# Changing a nanobody against a BrnT family toxin

The starting design was a 115-residue nanobody against a BrnT family toxin from Pseudomonadota. Every structure and binding outcome here was computed, not measured.

Target sequence: MIVWNETKREKNLKDHGIDLAEVGCVFDAPMVTVEDEREKYGEQRLQSLGWFHDRVVFLVWTERNDSARVISCRYGDKHEARAYFEALSI

Starting nanobody: QLQLVESGGGLVQAGGSMRLSCAASRNFSYHVVGWHRQAPGKQRELVAKIVGDYSIAADSVKGRFTISRDNTKNTVYLQMNSLKVEDTAVYYCAAERGFNGFDYWGQGTQVTVSS

Numbering runs sequentially along each chain, not by an antibody scheme. All three binding loops met the toxin. In CDR1, Tyr30 lay against the target's strands and Arg26 formed a salt bridge with target Glu35. CDR2 met the toxin's C-terminal end through Lys49, Val51, Tyr54, Ile56 and Ala58. In CDR3, Phe99 covered a hydrophobic patch, while Arg97 and Tyr104 engaged target Glu37.

1. The first change was Gly98Thr, at a CDR3 glycine that grazed target Val34. It presumably made the nanobody a better binder than the starting design, and this became the current lead. Threonine also only grazed Val34, so contacts do not explain the gain; it may have stiffened the loop.

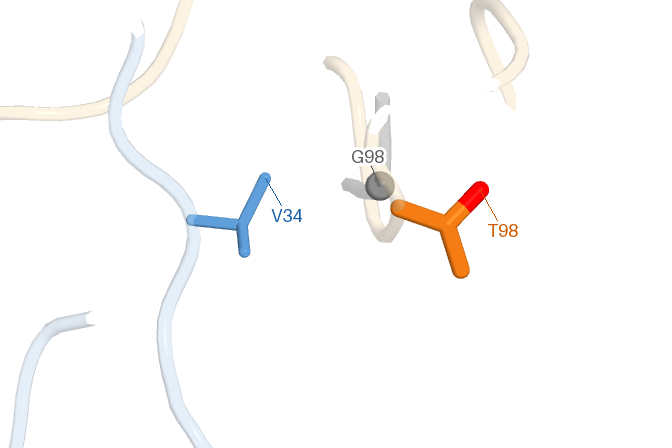
Gly98Thr beside target Val34, with the old side chain gray, the new one orange and target residues blue. In every panel, a dashed line is a polar contact in that particular model; a bond that most other predictions lack is treated as absent in the text.

2. Lys49Trp replaced a lysine that hydrogen-bonded to the backbone of target Glu86, Ala87 and Ser89. The variant was predicted to lose much of the lead's affinity. No reliable pose emerged. Lysine's charged tip suits the exposed carbonyls at a helix end, a role that bulky tryptophan probably could not fill.

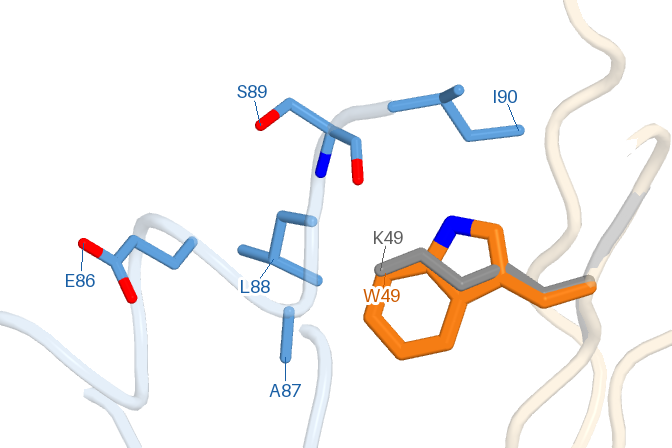
Lys49Trp laid onto the earlier pose, beside target residues Glu86 through Ile90.

3. Val51Phe + Ile56Ser changed a valine touching target Val32 and an isoleucine resting on target Leu88, Ser89 and Ile90. The pair sharply reduced predicted binding. The nanobody could not be placed with confidence, leaving crowding by phenylalanine and lost hydrophobic cover from serine as guesses.

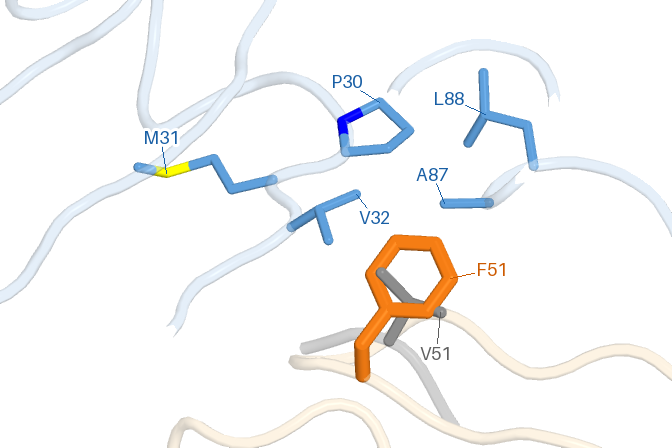
Val51Phe among target Pro30, Met31, Val32, Ala87 and Leu88.

4. Consider Val51Met + Ile56Phe, at the same two hydrophobic contacts, which greatly worsened modelled binding. Met51 met target Trp51, and Phe56 kept only target Ile90. Binder Lys49 and Tyr54 each lost a hydrogen bond to the target backbone, suggesting that the added bulk unseated CDR2.

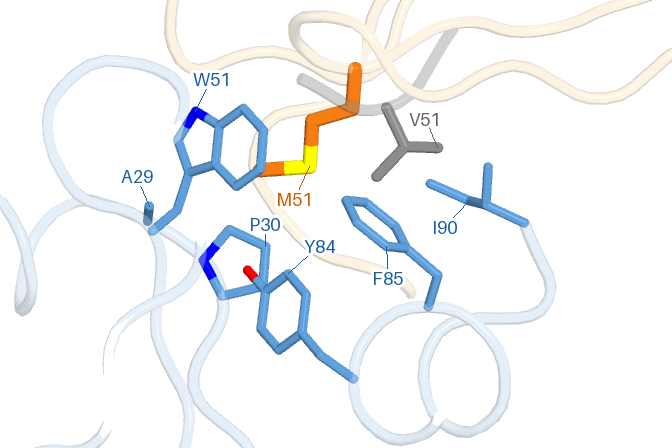
Val51Met, with the old binder laid onto the new pose, near target Pro30, Trp51, Tyr84 and Phe85.

5. Tyr30Val + Phe99Ala changed two aromatics. Tyr30 lay on target Thr33, Leu46 and Trp61 and hydrogen-bonded to Glu63; Phe99 covered target Val32, Val34, Gln47, Ser48, Leu49 and Phe58. As a binder, this design was presumably far inferior to the current lead. Val30 kept much of the packing but lost Glu63, and Ala99 scarcely reached its patch. Either loss could have mattered.

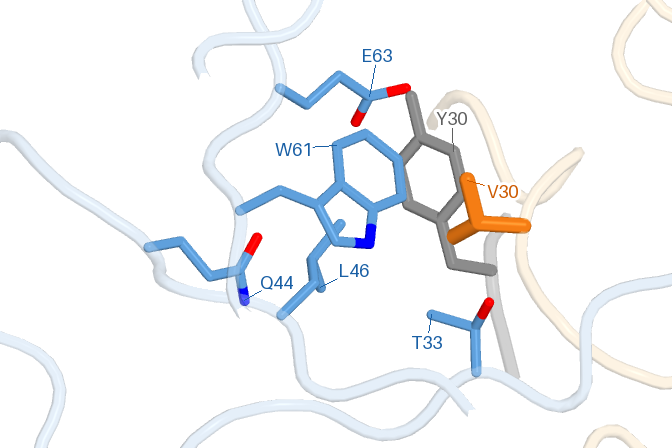
Tyr30Val with target Thr33, Gln44, Leu46, Trp61 and Glu63.

6. Tyr30Met + Ala58Met altered that tyrosine and an alanine touching target Ile90. A large loss of affinity was predicted. With no trustworthy pose, the cost of removing the ring could not be separated from that of enlarging the alanine.

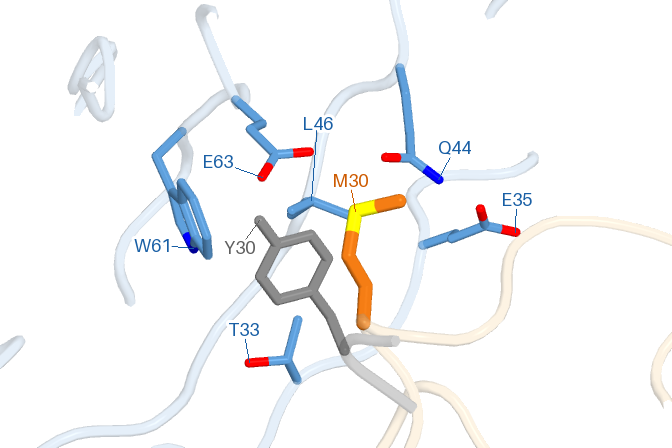
Tyr30Met laid onto the earlier pose, near target Thr33, Leu46, Trp61 and Glu63.

7. Tyr30Ser + Asn100Ser changed the partner of target Glu63 and a CDR3 asparagine with no stable contact. Together they reduced computed binding. The pose shifted: Ser30 hydrogen-bonded to target Asp36, and binder Arg26 traded target Glu35 for Glu39. Serine was probably too small to hold CDR1 against target Leu46 and Trp61.

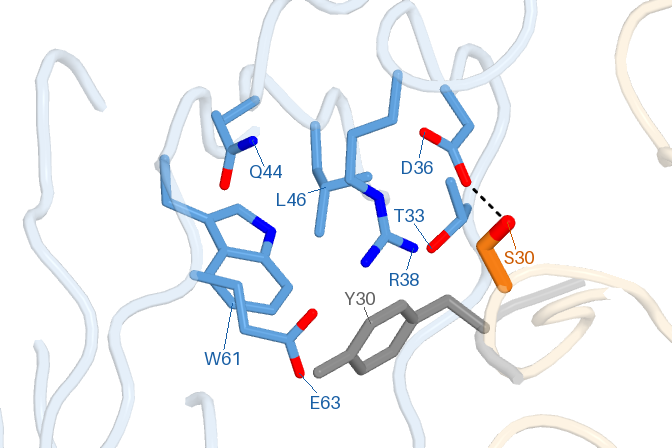
Tyr30Ser with target Thr33, Asp36, Leu46, Trp61 and Glu63.

8. Next came Tyr54Pro + Ile56Arg. Both old residues touched target Leu88, and the tyrosine also hydrogen-bonded to its backbone. The pair worsened predicted binding. Arg56 took over that bond, but Pro54 made no lasting contact and binder Ala58 left target Ile90. Thinner packing or a proline-distorted loop may have been responsible.

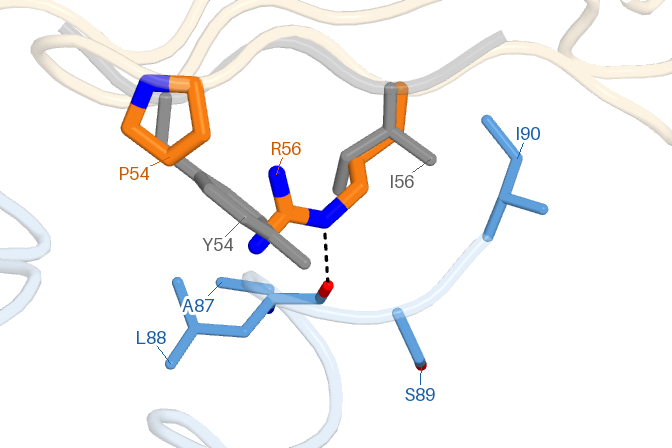
Tyr54Pro + Ile56Arg beside target Ala87, Leu88, Ser89 and Ile90.

9. Gly52Asp + Glu96Leu changed a CDR2 glycine that brushed target Met31 and a CDR3 glutamate that brushed target Val32. This presumably gave a superior binder, and both changes were carried forward. Asp52 hydrogen-bonded to the Met31 backbone, while Leu96 lightly touched target Val32 and Val34. Leucine plausibly suited that nonpolar surface better than a charge, though this design alone could not divide the credit.

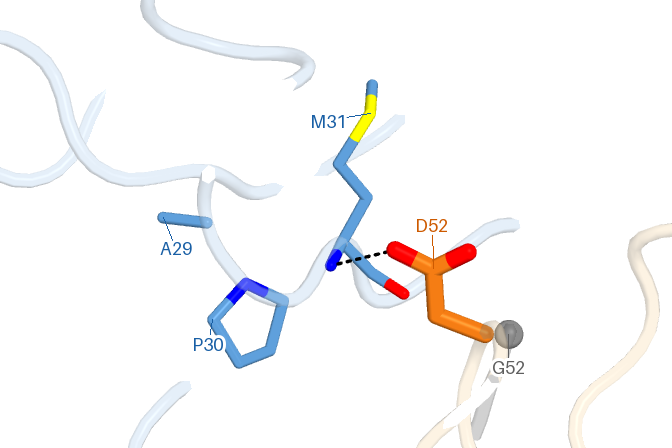
Gly52Asp beside target Ala29, Pro30 and Met31.

10. Tyr30Arg + Asp52Leu replaced the hydrogen-bond partners of target Glu63 and Met31. The variant was expected to bind far more weakly than the current lead. Arg30 kept most of the packing and formed a salt bridge with Glu63, while Leu52 lost steady contact. These contacts hardly explain so large a drop, though partly burying arginine may have been costly.

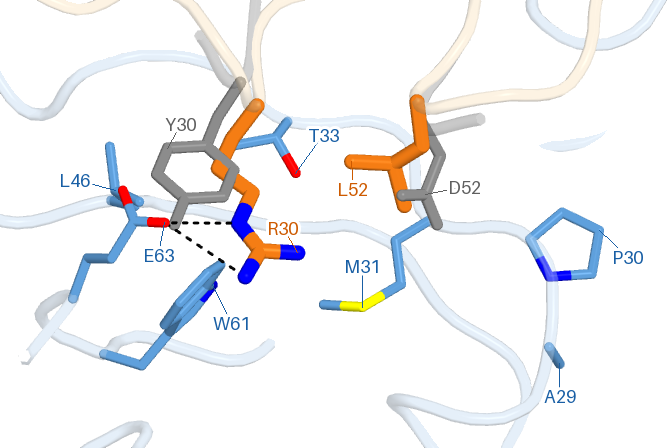
Tyr30Arg + Asp52Leu with target Met31, Thr33, Leu46, Trp61 and Glu63.

11. Val32Pro + Asp52Ser changed the binder's CDR1 Val32, which rested on the target's own Val32, and the aspartate bonded to target Met31. They reduced modelled binding. Both new residues made only glancing contact. Proline may have bent CDR1 unfavorably, but its effect was not isolated.

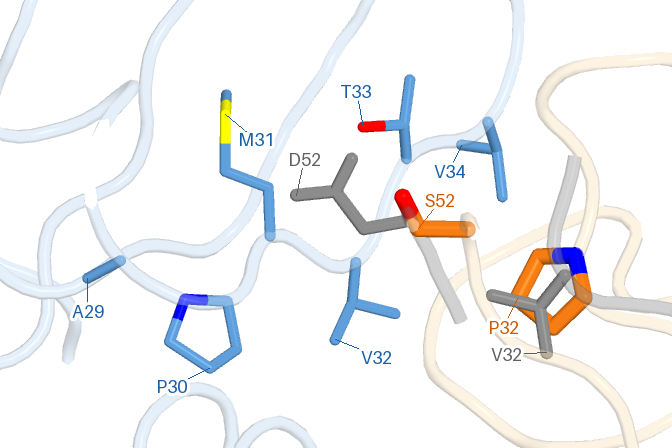
Val32Pro + Asp52Ser along target residues Ala29 through Val34.

12. Take Tyr54Glu + Phe99Ile, changing a tyrosine now without stable contact and the ring covering the hydrophobic patch. The pair worsened predicted binding. Glu54 reached target Pro30, but Ile99 retained only target Leu49. A branched side chain probably could not span the surface as a flat ring did.

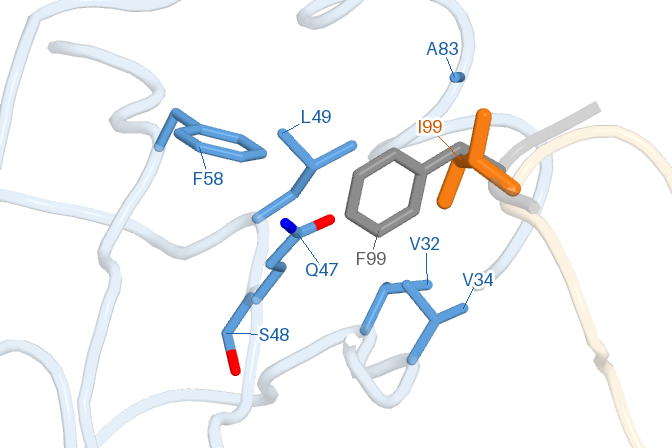
Phe99Ile with target Val32, Val34, Gln47, Ser48, Leu49 and Phe58.

13. Asp52Gly reverted the residue bonded to the backbone of target Met31. It presumably left binding on par with the current lead, which kept Asp52. The bond disappeared, while binder Tyr54 regained its hold on target Leu88. Since aspartate was dispensable, Glu96Leu probably supplied the gain in design 9.

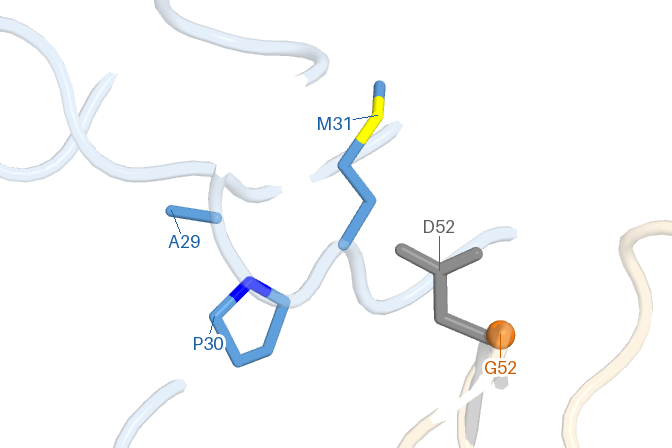
Asp52Gly beside target Ala29, Pro30 and Met31.

14. Tyr30Met + Ile56Gln replaced the tyrosine bonded to target Glu63 and the isoleucine against target Leu88 and Ile90. The variant was predicted to lose affinity. Met30 kept the other packing but lost Glu63, and Gln56 hydrogen-bonded to the Leu88 backbone. The new bond apparently could not offset the lost one or the greater polarity at position 56.

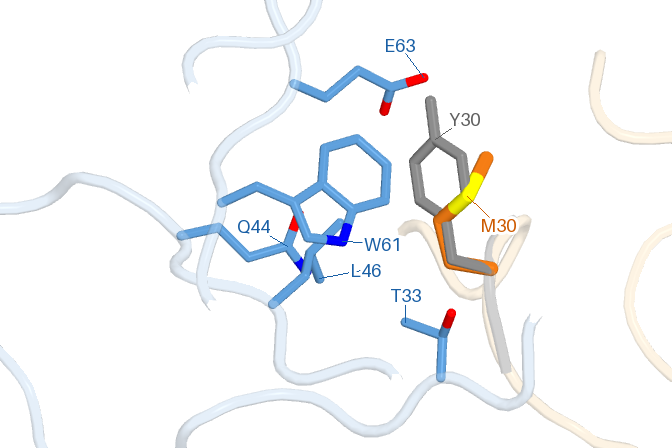
Tyr30Met with target Thr33, Gln44, Leu46, Trp61 and Glu63.

15. Tyr30His + Tyr54Val changed the same CDR1 tyrosine and the CDR2 tyrosine that lacked steady contact. The pair boosted predicted binding and became the current lead. His30 preserved both the packing on target Thr33, Leu46 and Trp61 and the bond to Glu63, while binder Val54 and Asp52 settled against target Pro30. A compact ring able to donate a hydrogen bond, the added packing, or both may have helped.

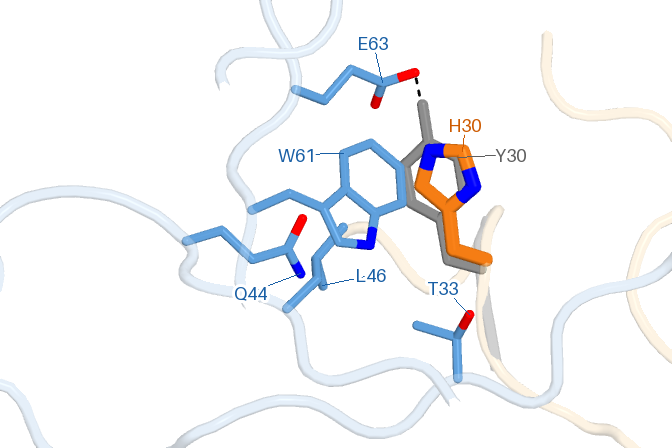
Tyr30His with target Thr33, Gln44, Leu46, Trp61 and Glu63.

16. Consider Val32Pro + Arg97Lys, changing the valine on target Val32 and the arginine paired with target Glu37, which worsened computed binding. Pro32 and Lys97 only skimmed the target, and the salt bridge vanished, as did a backbone hydrogen bond from binder Asn27 to target Gln44. Lysine may have lacked arginine's reach, although proline could share the blame.

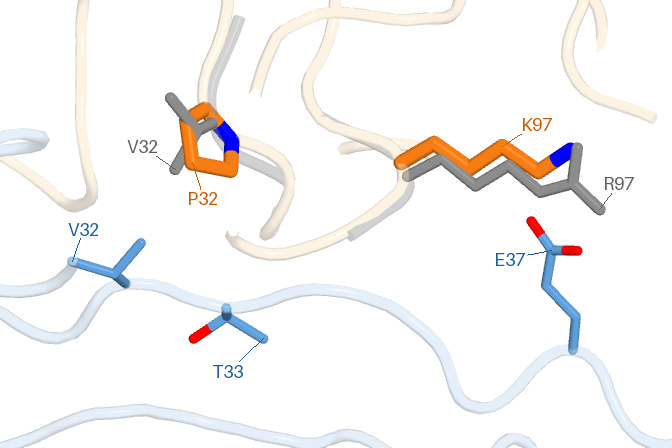
Val32Pro + Arg97Lys with target Val32, Thr33 and Glu37.

17. Ser29Phe + Arg97His altered a CDR1 serine grazing target Glu63 and the same salt-bridging arginine. The result was presumably a far poorer binder than the current lead. Phe29 gained no real contact, His97 made a hydrogen bond to target Glu37, and binder Asn27 again lost target Gln44. Mostly neutral histidine was probably a weak substitute for a charge, and phenylalanine may have disturbed CDR1.

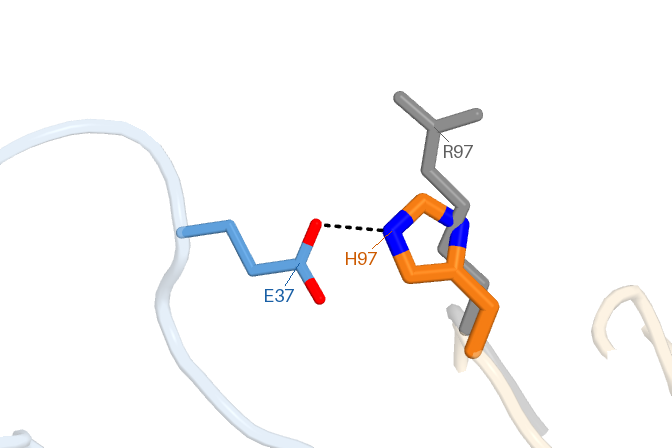
Arg97His beside target Glu37.

18. Asp52Thr + Leu96Ile changed the aspartate at target Pro30 and Met31 and the leucine brushing target Val32 and Val34. The variant was expected to lose affinity. Thr52 kept the backbone bond and Ile96 rested on Val34, yet binder Arg26, Asn27 and Val51 each lost a contact. Branching close to the backbone may have nudged the loops out of place.

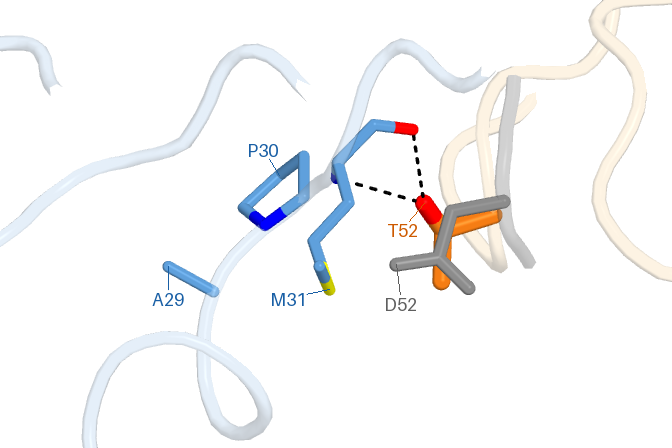
Asp52Thr beside target Ala29, Pro30 and Met31.

19. Ala58Leu + Leu96Tyr enlarged the alanine on target Ile90 and that same lightly touching leucine. Predicted binding was essentially unaltered, and the current lead stayed. Tyr96 lay against target Val32, Val34 and Ala87, while Leu58 scarcely met Ile90. A gain and a loss may have cancelled, or neither mattered much.

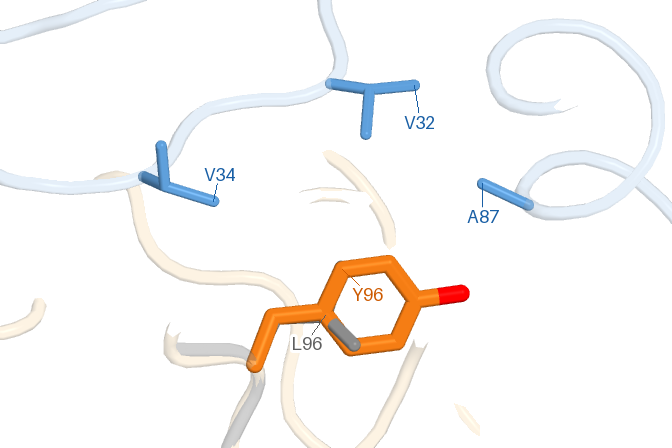
Leu96Tyr with target Val32, Val34 and Ala87.

The best overall was design 15, carrying Tyr30His + Gly52Asp + Tyr54Val + Glu96Leu + Gly98Thr. It had a confidently modelled interface and was predicted to bind far better than the start.

Final nanobody: QLQLVESGGGLVQAGGSMRLSCAASRNFSHHVVGWHRQAPGKQRELVAKIVDDVSIAADSVKGRFTISRDNTKNTVYLQMNSLKVEDTAVYYCAALRTFNGFDYWGQGTQVTVSS

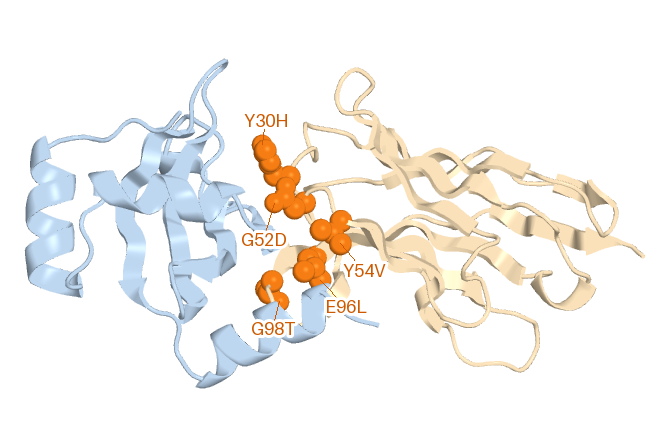
The final complex, with the target pale blue, the binder pale orange and side chains that differ from the start as orange spheres.

Against this target, the predictions favored two rings on the toxin's strands. One was Phe99, over the patch around target Val34, Leu49 and Phe58. The other was histidine or tyrosine at binder position 30, covering target Thr33, Leu46 and Trp61 while hydrogen-bonding to Glu63. Around these, they favored Lys49 at the toxin's C-terminal backbone, arginines at 26 and 97 facing target Glu35 and Glu37, and modest hydrophobic residues at binder positions 32, 51, 54 and 56. An uncharged, hydrophobic side chain at 96 and threonine at 98 were also preferred, while 52 accepted aspartate or glycine.

The predictions disfavored tryptophan at 49 and designs that removed either ring, enlarged Val51, made position 56 polar, replaced Arg97 or put proline at 32 or 54. Except for Lys49Trp, these warnings came from paired changes, so each is less certain on its own.